Substitutions in a minibinder against a Cellulomonas DUF7674 protein

A tryptophan on a target loop was the landmark of this site, with leucine, lysine and tyrosine side chains of the binder gathered around it. The target was a DUF7674 domain-containing protein from Cellulomonas, possibly just one domain of it, and the binder was a helical minibinder of 66 residues. All structures and binding effects described here were computed, and none was measured.

Target sequence: MSDHHEPPMTKEDFVRALAEVPGAGPIIDEHYKDMEGELLGHLLMADMQRFAEDLHRRGDTDTLHLLLAVVDAGFRTGDEYLVNAVEVSFVENTLVWDPAYADFIAAWPAALQVVADSQGRWRPPSPSIDRASAHPLHMPPPPTRAQNRSFFDRWRAR

Starting binder: MTEKERINREIAEVRAKIAAVKKRLGDLYAAGDDSPETREEIASLLAELAGYFRKKLELFVELERA

Computed backbone of the complex, before any changes:
Amino acid sequence: MSDHHEPPMTKEDFVRALAEVPGAGPIIDEHYKDMEGELLGHLLMADMQRFAEDLHRRGDTDTLHLLLAVVDAGFRTGDEYLVNAVEVSFVENTLVWDPAYADFIAAWPAALQVVADSQGRWRPPSPSIDRASAHPLHMPPPPTRAQNRSFFDRWRAR
Amino acid sequence: MTEKERINREIAEVRAKIAAVKKRLGDLYAAGDDSPETREEIASLLAELAGYFRKKLELFVELERA
């Protein structure tokens, strides 16, 4: 008997939780428009990863923590599909090797940091020294599906 | 093999390529070499990685509809 175990969170439960994060609603709405009403967890996680980076860049740590708490809940309590979507899209799409992302990832819940570690997360040498962070040509992460469409729309609008 | 099994195999293959590129990028960033040659290799690897991320997302779309 194991009736004290909660059923796994589904992708639909996860999206309901995401919708409570300020600013996530329009991203979710755009996802459903792009996917003709379908919920594709891996594509949504790519969008949420970009949202997380934007929140960090803007210094909106309160909203970022709410988003990361939902993503963490999905990873820790989700069904097999949802766990895979978080690992394969949210974490894997993050530039874990780049020292410029070290502070961003350090703010992640512990379970997500463990996944980042398994994917080759960069850690600074033990005293701080001049490092690859001096690279002047740091490229942004590859675009998400939403960013790709916006980029192509701008090119085609001429 | 089913269509879903084939797509999952292709996903595993692109993820292996992603992991290999991430490892090479990690090694280059750790070396801290700011030469033009290293910058060109990093730029090429990032472009390659972007292509793999796109293919991965396309494969997940195919998987959902298979």

In the starting model, binder K22, L25 and Y29 on helix 1 and L49 on helix 2 surrounded that tryptophan, target W97. Binder R15 and K56 formed salt bridges with target E92. Further along helix 2, binder L57, F60 and V61 covered a patch made of target L40, H42, L43, A46 and V88. Each round changed the best design so far, called the parent sequence, and was judged against it.

With L46N in place in round 1, predicted binding was about the same as for the parent sequence. The leucine, on helix 2, had rested against target M139, while the asparagine lay against neighboring P140. This loop appeared to tolerate a polar partner, but the substitution was not kept.

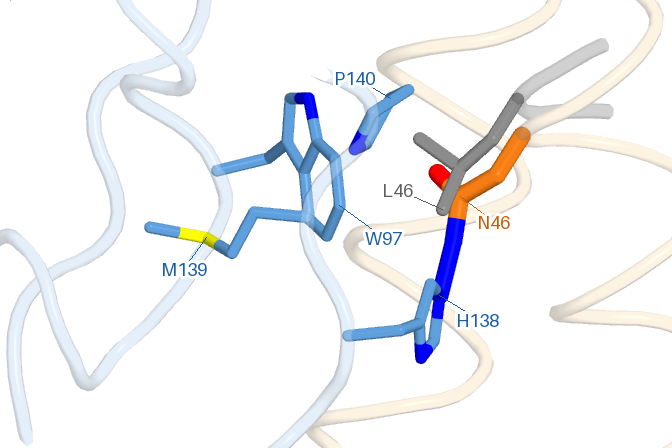
L46N near target W97, M139 and P140, with the old side chain in gray, the new one in orange and target residues in blue. Each close-up shows one of several predicted models, with close polar atoms joined by dashes; the text follows the consensus of the predictions, so the two can differ.

Round 2, F60L: predicted binding deteriorated versus the parent sequence. The phenylalanine on helix 2 had spanned target H42 and V88, whereas leucine reached only H42. The binder shifted and found new contacts, including target F152 and W155, but these apparently did not make up for the missing ring.

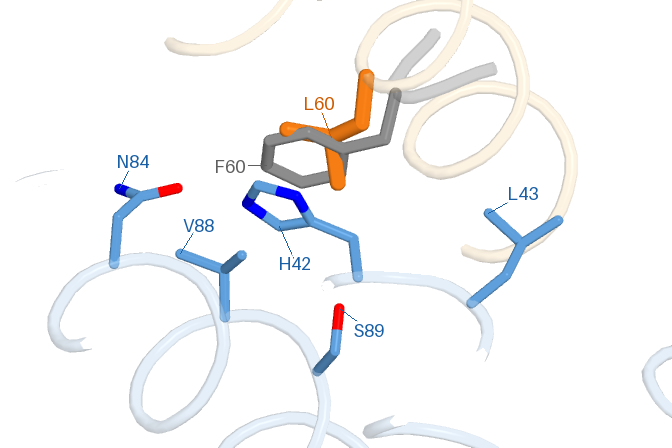
F60L beside target H42, L43 and V88.

A43M, in round 3, likely left complex formation unaffected. The alanine on helix 2 had no consistent target partner, and the longer methionine only grazed target M139, probably burying too little surface to matter. The parent sequence stayed as it was.

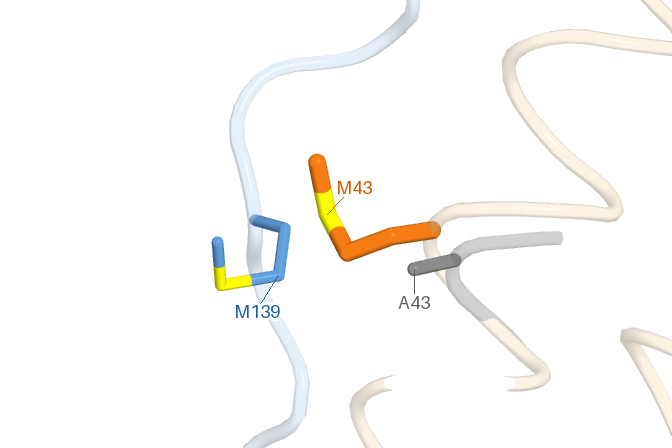
A43M with target M139.

Round 4 examined F60A, and predicted binding was greatly diminished by it. The variant could not be placed reliably on the target. A methyl group presumably left empty the space that the ring had filled between target H42 and V88.

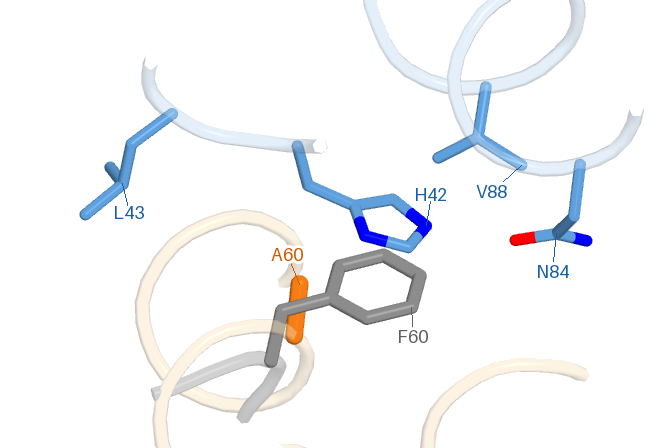
F60A with target H42, L43 and V88.

Modeling suggested that, upon F60E in round 5, the binder lost much of its affinity. No dependable binding arrangement emerged. Glutamate would put a charge where the ring had covered target H42 and V88, and stripping water from a carboxylate against a largely nonpolar patch is costly.

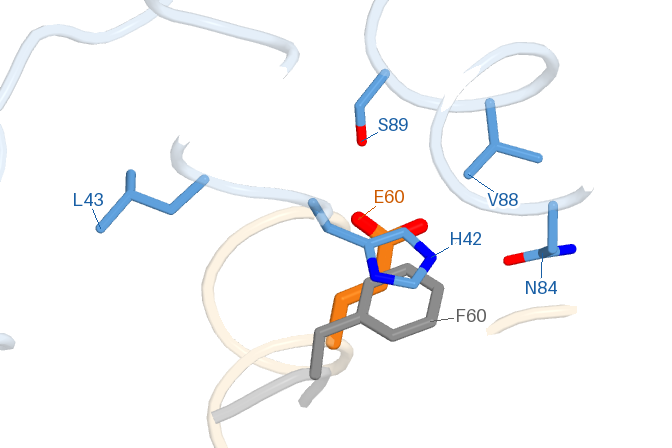
F60E near target H42, N84 and V88.

Predicted binding strength for the R15K variant of round 6 seemed far lower than for the parent sequence. The arginine on helix 1 had lain against target V88 and formed a salt bridge with E92, while the lysine variant gave no trustworthy complex. Positive charge alone was therefore insufficient, perhaps because lysine lacks the reach and the flat, multiply hydrogen-bonding tip of arginine.

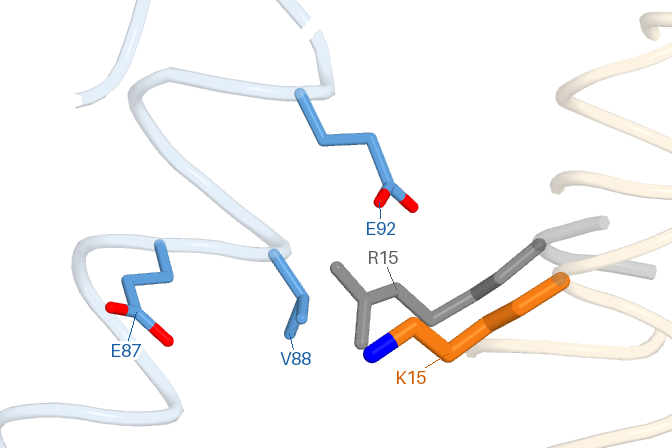
R15K beside target E87, V88 and E92.

With L57I in place in round 7, predicted binding was about the same as for the parent sequence. The leucine on helix 2 had touched target L43 and A46. In a shifted pose, isoleucine kept L43 and exchanged A46 for W155. A hydrophobic side chain of equal size seemed an even trade, and leucine was retained.

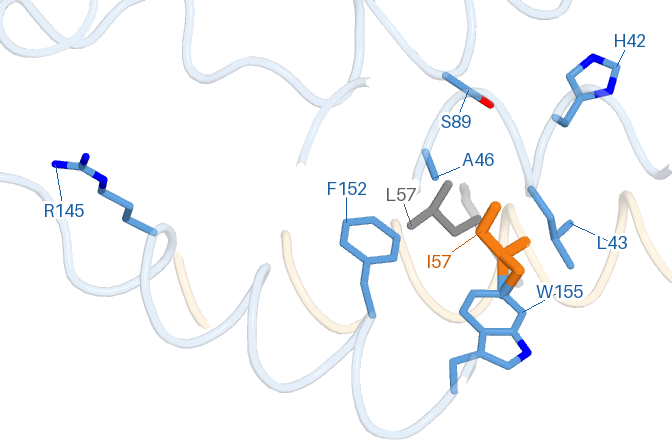
L57I among target L43, A46 and W155.

Round 8, R15W: predicted binding deteriorated sharply versus the parent sequence. The model could not settle on a bound position. Tryptophan offers a flat surface but cannot replace the salt bridge to target E92. Together with the lysine result, this suggested that both the charge and the shape of arginine mattered.

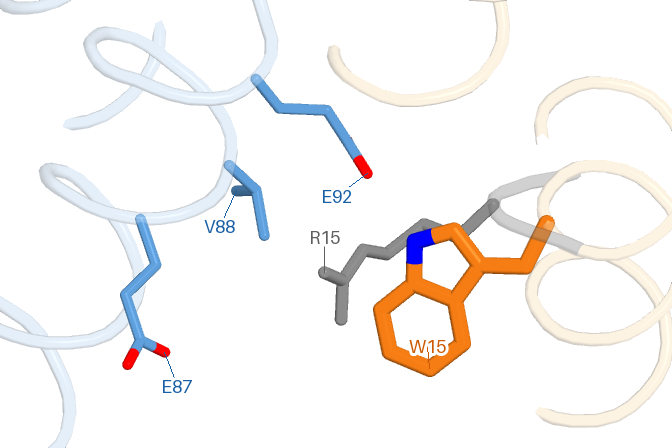
R15W beside target E87, V88 and E92.

F60Q, in round 9, likely disfavored complex formation. Like leucine, glutamine held on to target H42 but lost V88, and the binder moved. The neutral amide did less damage than glutamate, consistent with an added penalty for charge, yet it did not stand in for the ring.

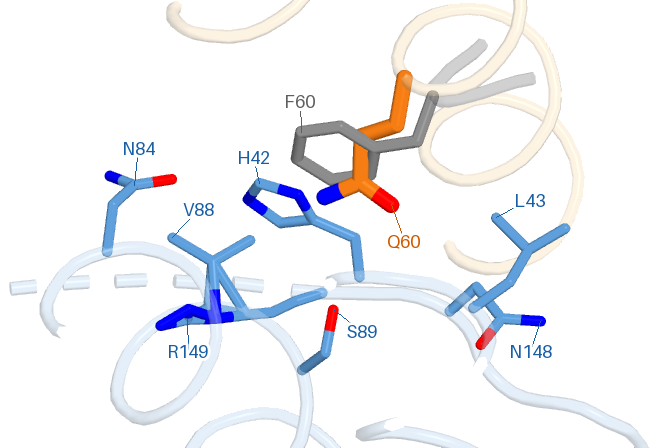
F60Q with target H42, L43 and V88.

Round 10 examined E64K, and predicted binding was enhanced by it. The glutamate, near the end of helix 2, had formed a salt bridge with target K11 and a hydrogen bond with Y81, and had touched L40. Lysine gave up both polar bonds and sat near the like charge of K11, but it kept L40 and lay against target E38. The pose shifted, bringing binder L46 and L49 onto target F151 and binder Y29 onto P143. These contacts, or a better match to acidic E38, may have outweighed the lost bonds. The E64K variant became the parent sequence.

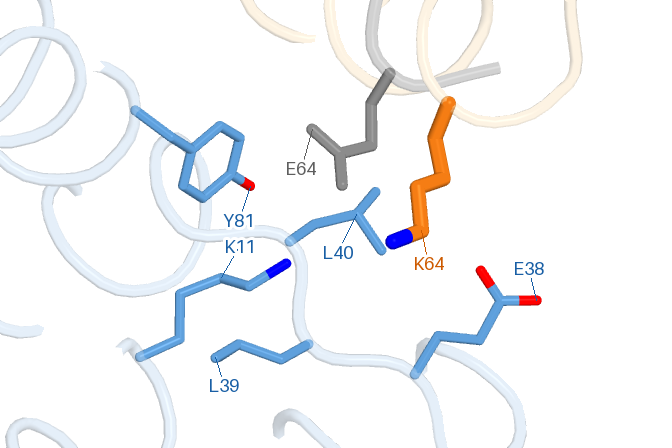
E64K among target K11, E38, L40 and Y81.

Modeling suggested that, upon F60E in round 11, the new parent sequence lost much of its affinity. As before, replacing the ring at target H42 and V88 with a carboxylate left no credible complex. Binder K64 did not rescue it.

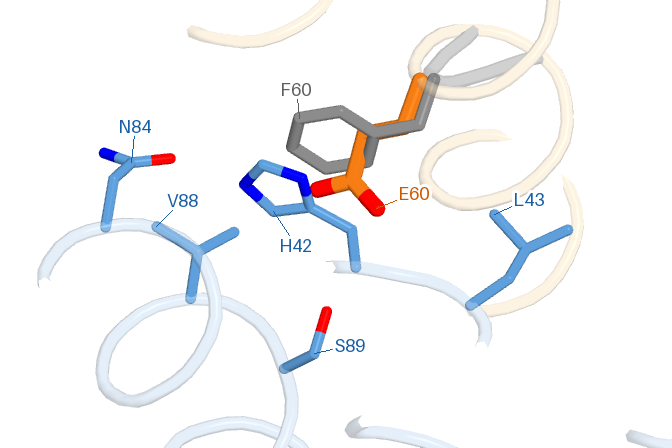
F60E laid onto the earlier design's pose, near target H42, L43 and V88.

Predicted binding strength for the L57V variant of round 12 seemed far lower than for the parent sequence. Valine kept leucine's contact with target L43 and added F151, but the binder repositioned. Binder L46 moved from target F151 to M139 and P140, while L49 lost F151 and Y29 lost P143. Since isoleucine had been tolerated, albeit in the earlier parent sequence, the shorter reach of valine was a likelier cause than its branching. The contacts alone did not explain so large a drop.

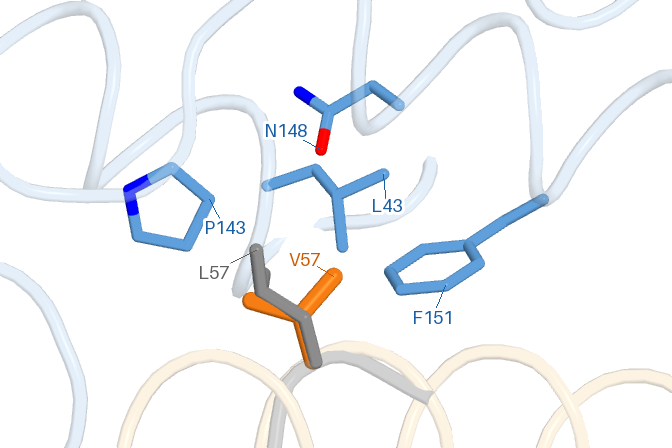
L57V with target L43 and F151, the old binder laid onto the new pose.

With A47R in place in round 13, predicted binding was about the same as for the parent sequence. The alanine on helix 2 had only brushed target R154, and arginine found no lasting partner. The pose shifted and binder L49 and F53 left target F151, at no apparent cost. The substitution was not carried forward.

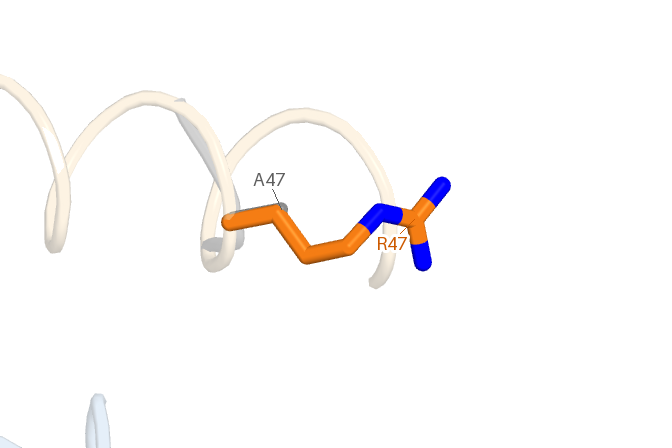
A47R with the old binder laid onto the new pose and no target residue close enough to be drawn.

Round 14, F60L: predicted binding deteriorated steeply versus the parent sequence. Leucine again kept target H42 and lost V88, and binder L49 came away from target F151. The penalty was larger than in round 2, for reasons the contacts did not make clear.

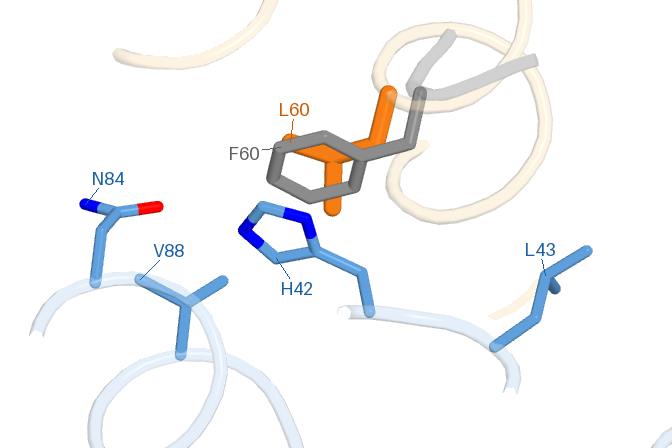
F60L near target H42, N84 and V88.

F53K, in round 15, likely left complex formation unaffected. The phenylalanine on helix 2 had touched target N93, F151 and W155. Lysine lost the aromatic partners but stayed against N93 and hydrogen bonded to its backbone. The binder also shifted, giving up other contacts with target F151 and P143. The new bond may have offset these losses, and the parent sequence kept its phenylalanine.

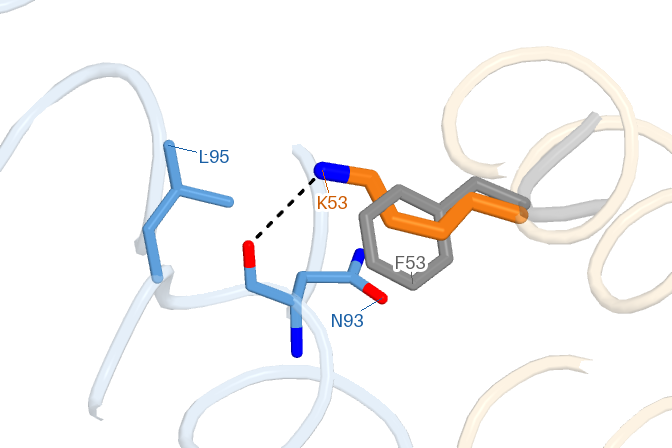
F53K with target N93 and L95, the old binder laid onto the new pose.

Round 16 examined G32I, and predicted binding was enhanced by it. The glycine, in the loop between the binder's helices, had made only glancing contact with target P140. Isoleucine lay against target R131, whose long side chain offers nonpolar surface. The pose shifted as well: binder V61 gained target W155, F53 lost it, and L46 and L49 left F151. Added surface in the loop plausibly helped, though the repositioning may have contributed. The substitution was kept.

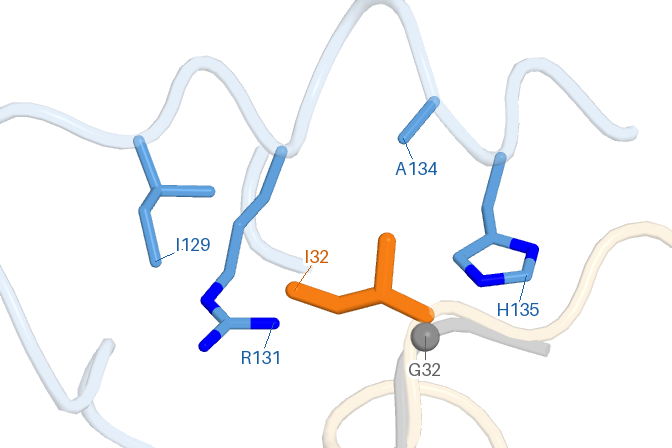
G32I near target R131, A134 and H135, the old binder laid onto the new pose.

The best design overall carried G32I/E64K. It was predicted to bind far better than the starting binder, and its interface was modeled with confidence.

Final binder: MTEKERINREIAEVRAKIAAVKKRLGDLYAAIDDSPETREEIASLLAELAGYFRKKLELFVELKRA

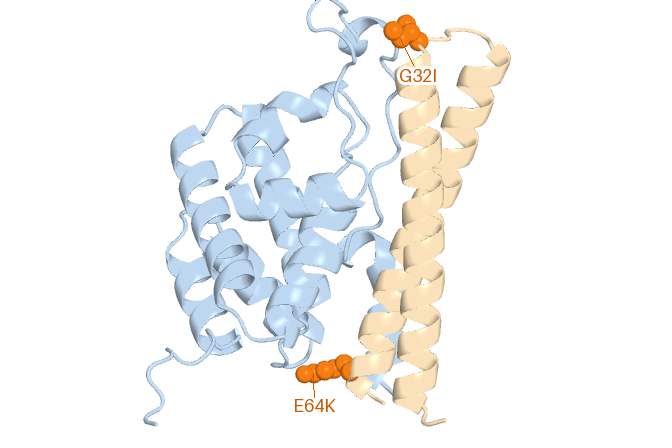
The whole final complex, with the target in pale blue, the binder in pale orange and the side chains that differ from the start as orange spheres.

For this target, the predictions favored arginine at binder position 15, against target V88 and E92, and phenylalanine at 60, spanning target H42 and V88. Every replacement tried at these positions lowered predicted binding. Position 57 suited a hydrophobic side chain the size of leucine or isoleucine against target L43. Lysine was preferred to glutamate at 64, beside target E38 and L40, and isoleucine to glycine at 32, against target R131.

Binder K22, L25, Y29 and L49 around target W97, K56 at target E92 and N93, and V61 at target L40 and L43 were present in both the starting and final interfaces, though none was tested by substitution. Binder positions 43, 46, 47 and 53 accepted the changes tried, and contacts with target F151 came and went without tracking the outcome. The predictions argued against smaller, polar or acidic side chains at binder position 60, against lysine or tryptophan at 15, and against shortening 57 to valine.